# Reading an antibody interface with a PIN domain, mutation by mutation

A lysine stood out on the target, a PIN domain-containing protein from the Microgenomates group. In the starting model, it met both a glutamate and an aspartate from the antibody's light chain, while its backbone hydrogen-bonded to the heavy chain.

Target sequence: MDRVVLDTDTLIDYSKGYAPWIDTAMQTGSIRPVLPTIVIAEFFASKTLDDPYEIEVADRTFALFDRQDLTEPIAKTLGGLLRHKTYPVGAGTADLIIAATALSLQAPLATRNTAHFRSIPGLAFFPKVLP

Starting antibody Fv: VH: QVQLQESGPGLVKPSETLSLTCAVSGYSIRFRGSWGWIRQPPGKGLEWIGSIVNTILTSYNPSLKSRVTISVDTSKNQFSLKLSSVTAADTAVYYCAGNRGSGDTFQNWGQGTLVTVSS VL: QSVLTQPPSVSAAPGQKVTISCSGSSSNIGKYEVSWYQQLPGTAPKRLIYDNNKRPSGIPDRFSGSKSGTSATLGITGLQTGDEADYYCGTYGKGRLMVFGGGTKLEIK

Predicted starting complex, target first:
Amino acid sequence: MDRVVLDTDTLIDYSKGYAPWIDTAMQTGSIRPVLPTIVIAEFFASKTLDDPYEIEVADRTFALFDRQDLTEPIAKTLGGLLRHKTYPVGAGTADLIIAATALSLQAPLATRNTAHFRSIPGLAFFPKVLP
Amino acid sequence: QVQLQESGPGLVKPSETLSLTCAVSGYSIRFRGSWGWIRQPPGKGLEWIGSIVNTILTSYNPSLKSRVTISVDTSKNQFSLKLSSVTAADTAVYYCAGNRGSGDTFQNWGQGTLVTVSS
Amino acid sequence: QSVLTQPPSVSAAPGQKVTISCSGSSSNIGKYEVSWYQQLPGTAPKRLIYDNNKRPSGIPDRFSGSKSGTSATLGITGLQTGDEADYYCGTYGKGRLMVFGGGTKLEIK
């Protein structure tokens, strides 16, 4: 069962019903989506998450995925990206953590923003995540 | 493609319970989703009645809450509306609508069914 | 008496531009995302805009949405006679209590 790492926009799209391929993949067992916990932080930045109803909806969504913390091995991978500057100009810290997670897990990244990640050596992409 | 279709009686007597069912095709509602009922009295605007998210989390229009139940039958891939103690003011076109995610908008709508409350 | 206030009607000529406003409050539009629905005569509503300014697949780019403060706006350019319809804004409030605006009738003259 192949793992695929999700970025924040992919999770948001999924939560809103725009990424049905994720439901299909989980139902068939063909891939196993992985959710980096930095993505949870970005998702929870929405002001609507002050509402307990929205928190419960979000938590039920997160529970569908294997969650991956920023572990020491992933942090070392991230450090290598920072040291060698092997990332595009303007890449944000969360993007780099997500990329380092995918690299450390040897898993492709599902993103609609491939330009943010394209120069990172060894990073594979899962087929299109379309709106 | 997700499709929704309302069914139920078009005529209901005052004080009885209005009962409608929405059949969903092209998506299994047991996975997740937001499913709701909206009504439109003749010549008037849209009024949200209520929704159910992920088969369990309900929300209801406060003005109707004491009379409304929304439920899901996952084995039939349907969700339902019951509105008790109806009056002529409940005469409207009733729409079911849904979102296959847990989002806050309705992506797909049924065609609507007119329910008349009359003696 | 709608929580979200829309003008009752707007009119414009074919090929022109129109905007439709939706006024709410800090507890709804100010905090939650806005959607817009088109209802052609005798038909069910259809979603035009979600997340304030995004278009579903199949909706032409002459439809646009924006939100500022506690108000939202639907813009329609290049008006066609087939755009004659009722238009509703919608949003959530606390607890996912959904509200619709009162609707705006667009007349093409």
């Amino acid at each position: 069962m192949d793992r695929v790492v999700l970025d924040t926009d992919t999770l948001i799209d999924y939560s809103k019903g725009y990424a049905p391929w994720i439901d299909t993949a989980m139902q068939t067992g063909s891939i196993r989506p992985v959710l980096p916990t930095i993505v949870i932080a970005e998702f929870f930045a929405s002001k609507t998450l002050d509402d307990p109803y929205e928190i419960e909806v979000a938590d039920r969504t997160f529970a569908l995925f294997d969650r991956q913390d920023l572990t020491e091995p992933i942090a070392k991978t991230l450090g290598g990206l920072l040291r060698h500057k092997t990332y595009p100009v303007g890449a944000g810290t969360a993007d780099l953590i997500i990329a380092a997670t995918a690299l450390s897990l040897q898993a492709p990244l599902a993103t609609r923003n491939t330009a943010h990640f394209r120069s990172i050596p060894g990073l594979a992409f899962f087929p299109k995540v379309l709106p | 493609q997700v499709q929704l279709q309302e069914s139920g009686p078009g005529l209901v007597k005052p004080s009885e319970t209005l009962s409608l069912t929405c059949a969903v095709s092209g998506y299994s509602i047991r996975f997740r989703g937001s499913w709701g009922w909206i009504r439109q009295p003749p010549g008037k605007g849209l009024e949200w009645i209520g929704s159910i998210v992920n088969t369990i989390l309900t929300s209801y229009n406060p003005s109707l809450k004491s009379r409304v139940t929304i439920s899901v039958d996952t084995s039939k891939n349907q969700f339902s509306l019951k509105l008790s103690s109806v009056t002529a003011a409940d005469t409207a076109v009733y729409y079911c609508a849904g979102n296959r995610g847990s989002g806050d908008t309705f992506q797909n709508w049924g065609q609507g069914t007119l329910v008349t409350v009359s003696s | 008496q709608s929580v979200l206030t829309q003008p009752p009607s707007v009119s414009a000529a074919p090929g022109q531009k129109v905007t439709i406003s939706c006024s709410g409050s800090s507890s709804n539009i100010g905090k939650y995302e806005v959607s817009w629905y088109q209802q052609l005569p005798g038909t069910a509503p259809k979603r035009l805009i979600y997340d304030n300014n995004k278009r579903p697949s199949g909706i032409p780019d002459r439809f646009s949405g924006s939100k500022s403060g506690t108000s939202a706006t639907l813009g329609i350019t290049g008006l066609q006679t087939g755009d004659e319809a009722d238009y509703y804004c919608g949003t959530y409030g606390k607890g996912r209590l959904m509200v619709f605006g009162g609707g705006t009738k667009l007349e093409i003259k």

All structures and binding outcomes here were computational estimates, and none was measured. Antibody residues carry HC or LC for heavy or light chain, and unprefixed residues belong to the target. Numbering runs sequentially along each chain. Each step mutated the baseline, meaning the best design up to that point.

## CDR-H3 and the surrounding loops

Step 1 combined HC G101T in CDR-H3 with LC Y32V in CDR-L1. The glycine had only grazed the target's Y14–G17 stretch, while the tyrosine had rested against T48. The pair was predicted to bind far worse. No reliable bound arrangement emerged, so crowding by threonine and loss of the aromatic contact both remained possible causes.

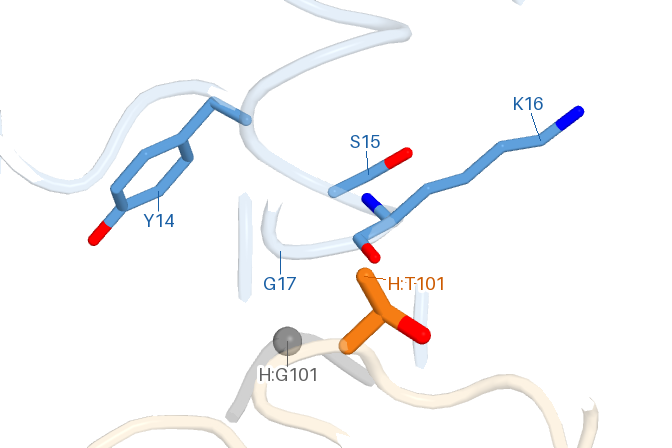
HC G101T overlaid on the baseline pose near Y14, S15, K16 and G17, with the old side chain gray, the new one orange and target residues blue. The close-ups each come from a single predicted structure, whose polar contacts are dashed; the text goes by what most predictions agree on, which may be fewer bonds.

Step 2 introduced HC L57M and HC R100M. The CDR-H2 leucine had packed against Y53, E56 and V57, with a backbone hydrogen bond to Y53, and the CDR-H3 arginine had lain across G17 and P20. These mutations were expected to hurt. HC M57 kept the leucine's contacts and HC I56 gained packing on R60, but HC M100 left P20 and scarcely reached G17. That lost coverage seemed the likelier cause.

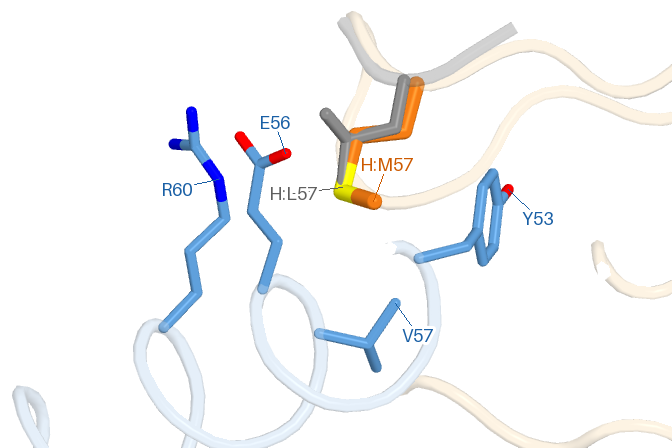
HC L57M beside target Y53, E56, V57 and R60.

In step 3, HC G101I replaced the glycine skimming Y14–G17, and LC D51P replaced a CDR-L2 aspartate that had packed against K16 and formed a salt bridge with it. Predicted binding was severely impaired, and the antibody could not be placed with confidence. Isoleucine may have been too bulky, while proline removed a charge and could have distorted its loop.

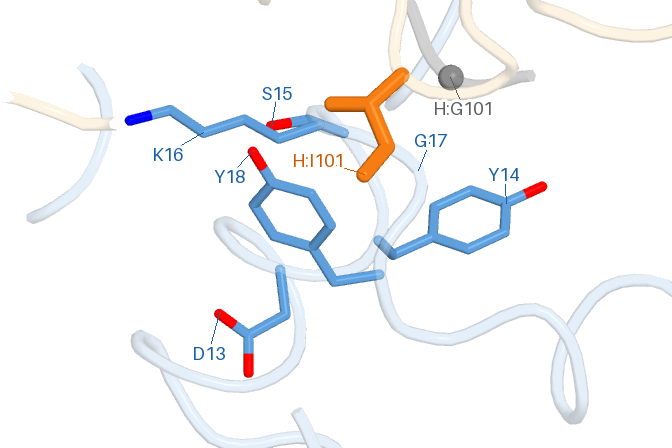
HC G101I superimposed on the baseline pose, with target residues D13 through Y18.

Step 4 paired HC F31L in CDR-H1 with the framework mutation LC Y50F. The original rings had contacted Q27 and Y18, respectively. The changes were predicted to be tolerated, with binding about level, and the baseline stayed as it was. HC L31 only brushed Q27, while LC F50 still packed on Y18, suggesting that neither close Q27 contact nor the tyrosine hydroxyl contributed much.

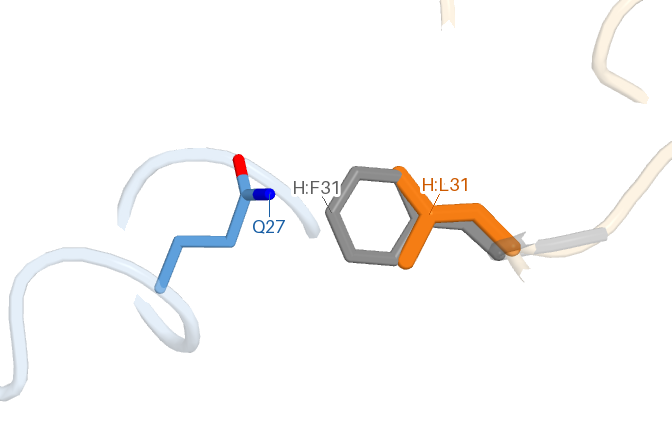
HC F31L next to target Q27.

## CDR-H3 and the light-chain contacts

Step 5 tried HC S102I and LC G95S. The serine had bonded to S15 backbone to backbone, with a further hydrogen bond to that residue's main chain. The CDR-L3 glycine's backbone had bonded to target D51. This variant was predicted to bind worse. Both positions kept their backbone bonds and added packing, HC I102 on S15 and V57 and LC S95 on Y53. However, the further S15 bond disappeared and HC R100 lost P20, which may have outweighed the packing gained here and elsewhere.

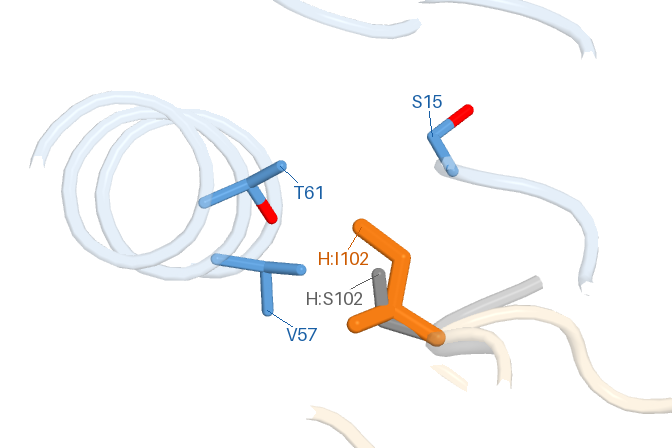
HC S102I with target S15, V57 and T61.

Step 6 placed LC G95A and LC R96V side by side in CDR-L3. The glycine had bonded to target D51, and the arginine had lain along Y53, E54 and V57, forming a salt bridge with E54. Together they were predicted to be highly damaging. There was no dependable complex to inspect, but valine's lack of reach and positive charge offered a plausible explanation.

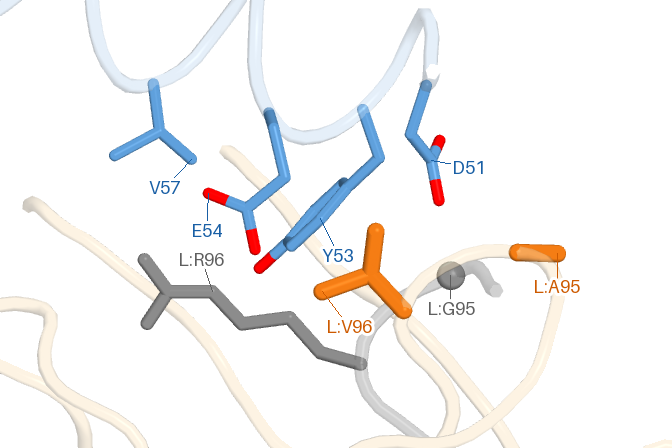
LC R96V and LC G95A near target D51, Y53, E54 and V57.

Step 7 made HC G101L, at the glycine bordering Y14–G17, and LC D51N, at the aspartate paired with K16. The combination was expected to hurt badly, and it yielded no convincing pose. Asparagine kept roughly the aspartate's shape without its charge, so a lost salt bridge, leucine's bulk or both could have been responsible.

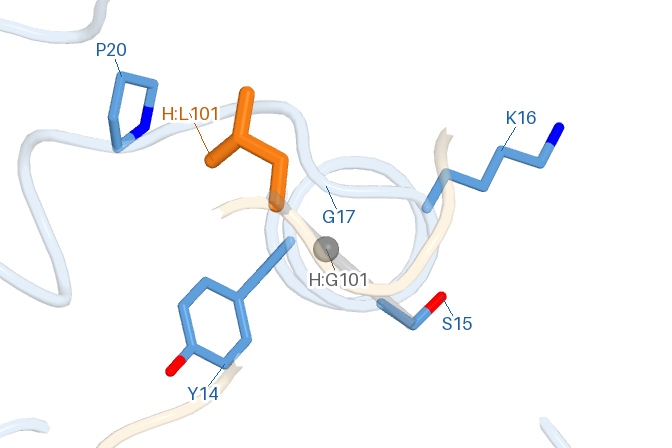
HC G101L with target Y14, S15, K16, G17 and P20.

Step 8 changed the same K16 partner through LC D51Y, while LC G95Q replaced the glycine bonded to target D51. Much worse binding was predicted, again without a trustworthy pose. Every replacement of LC D51 had removed its charge, consistent with an important salt bridge, but each had also come with a glycine substitution. The starting design remained the baseline.

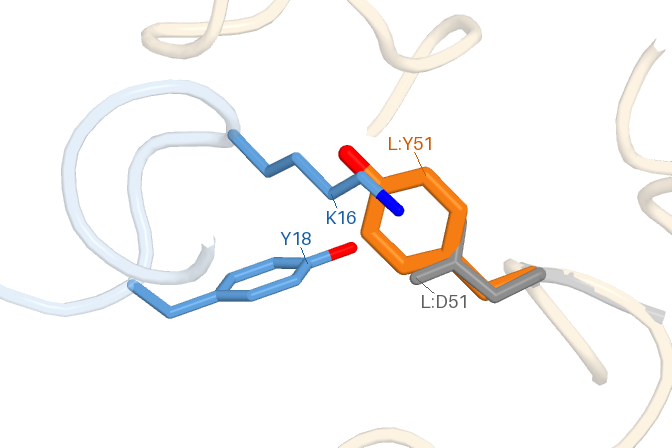
LC D51Y laid onto the baseline pose beside target K16 and Y18.

## CDR-H1, CDR-H2 and the target helices

Step 9 brought HC R32N together with HC N54L. The CDR-H1 arginine had packed on Y14, hydrogen-bonded to its side chain and backbone, and formed a salt bridge with D23. The CDR-H2 asparagine had hardly reached R60. The pair was predicted to improve binding and became the baseline.

HC N32 retained the Y14 packing and the bond to its backbone, and now met D23 through its own backbone. HC L54 and HC I56 packed on R60, and LC K31 gained a salt bridge with D50, although LC D51 lost its packing on K16. Leucine may have suited the nonpolar stem of R60, but neither mutation was tested alone.

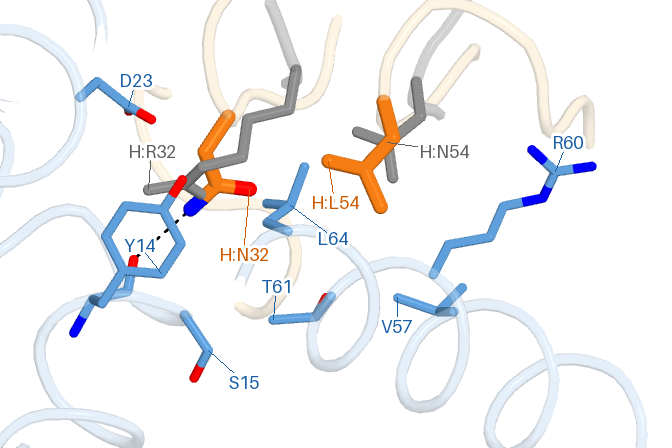
HC R32N and HC N54L among target Y14, S15, D23, V57, R60, T61 and L64.

Step 10 tested HC S59R, at a CDR-H2 serine touching Y53, and HC S102F, at the serine bonded to the S15 backbone. They were predicted to impair binding greatly. Both contacts survived, and the phenylalanine added packing on S15, V57 and T61. Yet HC L57 lost its backbone bond to Y53, and LC R96 lost V57. The larger side chains may have pushed their neighbors out of position.

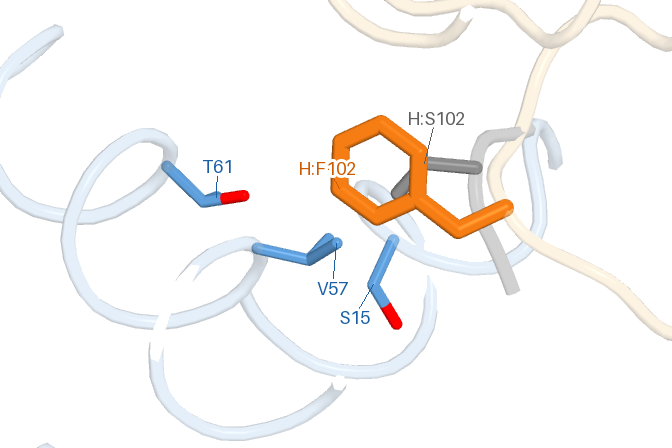
HC S102F beside target S15, V57 and T61.

Step 11 changed CDR-H1 with HC Y27R and HC N32D. The tyrosine had lightly touched P20 and D23, while the asparagine had engaged Y14 and D23. The result was predicted to be strongly damaging. HC R27 formed a salt bridge with D23, but HC D32 lost the Y14 contacts and put a negative charge near that same aspartate. Those costs probably exceeded the new bridge's value.

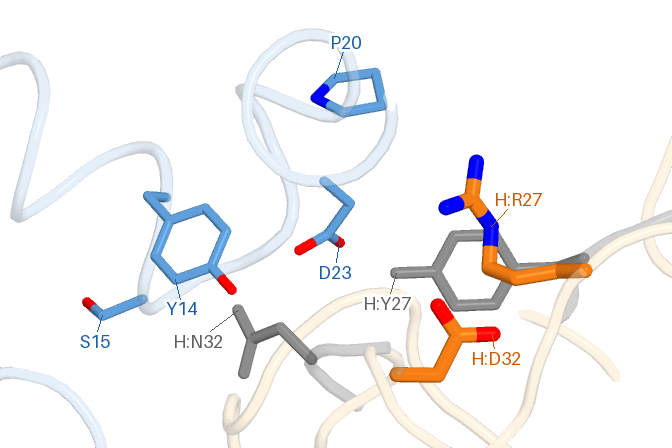
HC N32D and HC Y27R with target Y14, S15, P20 and D23.

## Around S15 and P20

Step 12 combined HC I56R, at the CDR-H2 isoleucine resting on R60, with HC G103S, at a CDR-H3 glycine bonded backbone to backbone with S15. This was expected to help, and both mutations entered the baseline. HC S103 added a hydrogen bond to the S15 backbone, HC D104 gained packing on K16, and the LC G30 backbone bonded to K47. HC R56 still packed on R60 despite their like charges. The new bonds plausibly outweighed any repulsion.

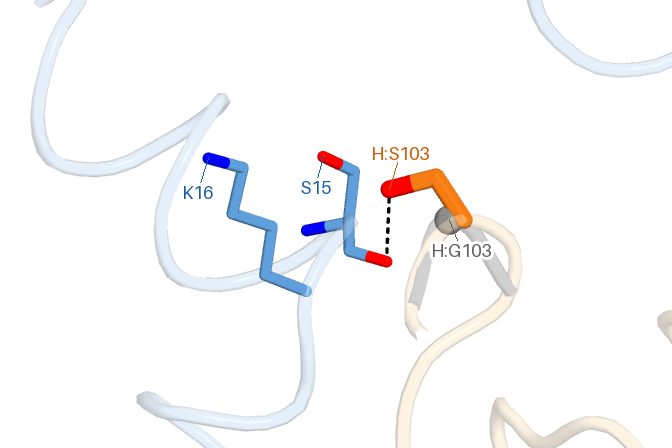
HC G103S next to target S15 and K16.

Step 13 made the reversion HC S103G along with LC Y32M. The serine had been hydrogen-bonded to S15, while the tyrosine had packed on T48 and E54 and hydrogen-bonded to E54. The variant was predicted to bind much worse. HC G103 now merely grazed S15, LC M32 held no stable contact, and nearby interactions with K16, K47 and D50 vanished. Since glycine had bonded to S15 in earlier baselines, losing the tyrosine may have loosened the wider interface.

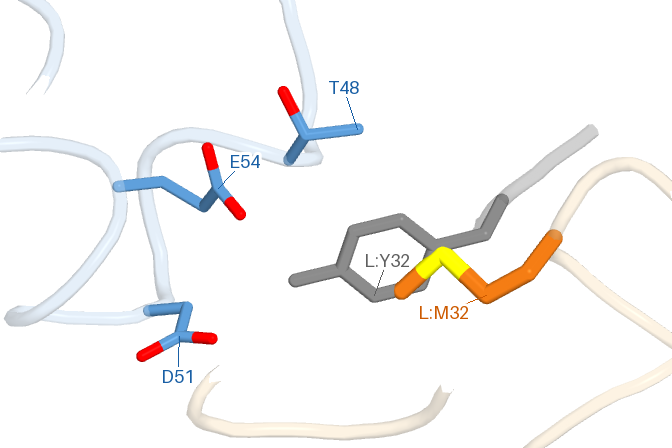
LC Y32M with target T48, D51 and E54.

Step 14 introduced HC N99G and HC R100E in CDR-H3. The asparagine had made only glancing contact with K16, and the arginine had packed on P20. The pair was predicted to be advantageous and was kept.

HC G99 had no lasting target contact, while HC E100 covered G17 and P20, though close to the like-charged D23. HC R30 gained packing on D23 and a hydrogen bond to T24, HC F31 moved from D23 and Q27 to L64, and HC R56 stopped packing on R60. The benefit may have come from this rearrangement, since glutamate's charge near D23 did not explain it.

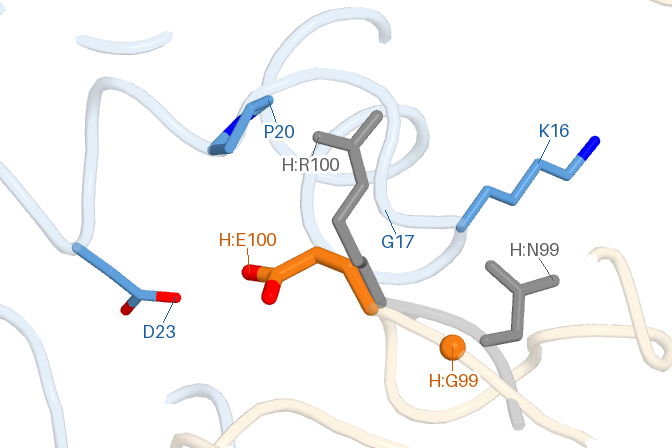
HC R100E and HC N99G near target K16, G17, P20 and D23.

## The whole interface

Step 14 produced the best design overall, predicted to bind far better than the start. It carried HC R32N, HC N54L, HC I56R, HC N99G, HC R100E and HC G103S, with the light chain unchanged.

Final antibody Fv: VH: QVQLQESGPGLVKPSETLSLTCAVSGYSIRFNGSWGWIRQPPGKGLEWIGSIVLTRLTSYNPSLKSRVTISVDTSKNQFSLKLSSVTAADTAVYYCAGGEGSSDTFQNWGQGTLVTVSS VL: QSVLTQPPSVSAAPGQKVTISCSGSSSNIGKYEVSWYQQLPGTAPKRLIYDNNKRPSGIPDRFSGSKSGTSATLGITGLQTGDEADYYCGTYGKGRLMVFGGGTKLEIK

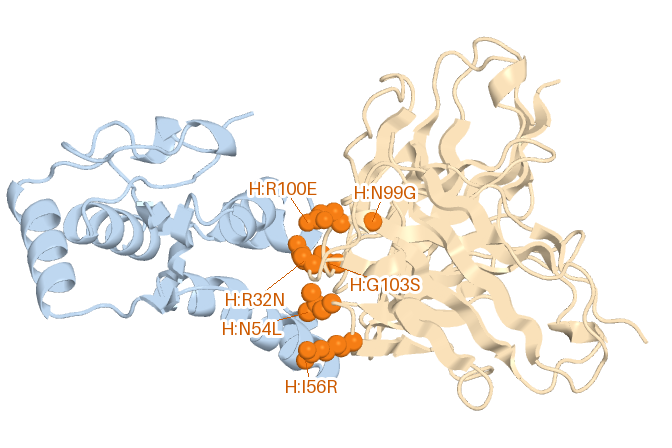
The final complex, with the target pale blue, the antibody pale orange and side chains that differ from the start shown as orange spheres.

The predictions favored a compact CDR-H3 against Y14–G17, with glycine at HC 101, serines at HC 102 and HC 103 bonding to the S15 backbone, and a side chain at HC 100 that stayed on P20. They also favored a neutral amide at HC 32 beside Y14 and D23, and leucines at HC 54 and HC 57 against the helix carrying Y53, V57 and R60.

On the light chain, the preferred designs kept the acidic LC E33 and LC D51 at K16, with LC Y32 and the basic LC R96 at E54. They also kept glycine at LC 95 and an aromatic ring at LC 50 against Y18.

Because mutations came in pairs, these preferences remained inferences. With that caveat, the predictions argued against bulk at HC 101 or HC 102, an acid at HC 32, and removal of the light chain's partners for K16 and E54. Extra packing was disfavored when it came at the expense of the hydrogen bonds to S15 or Y53.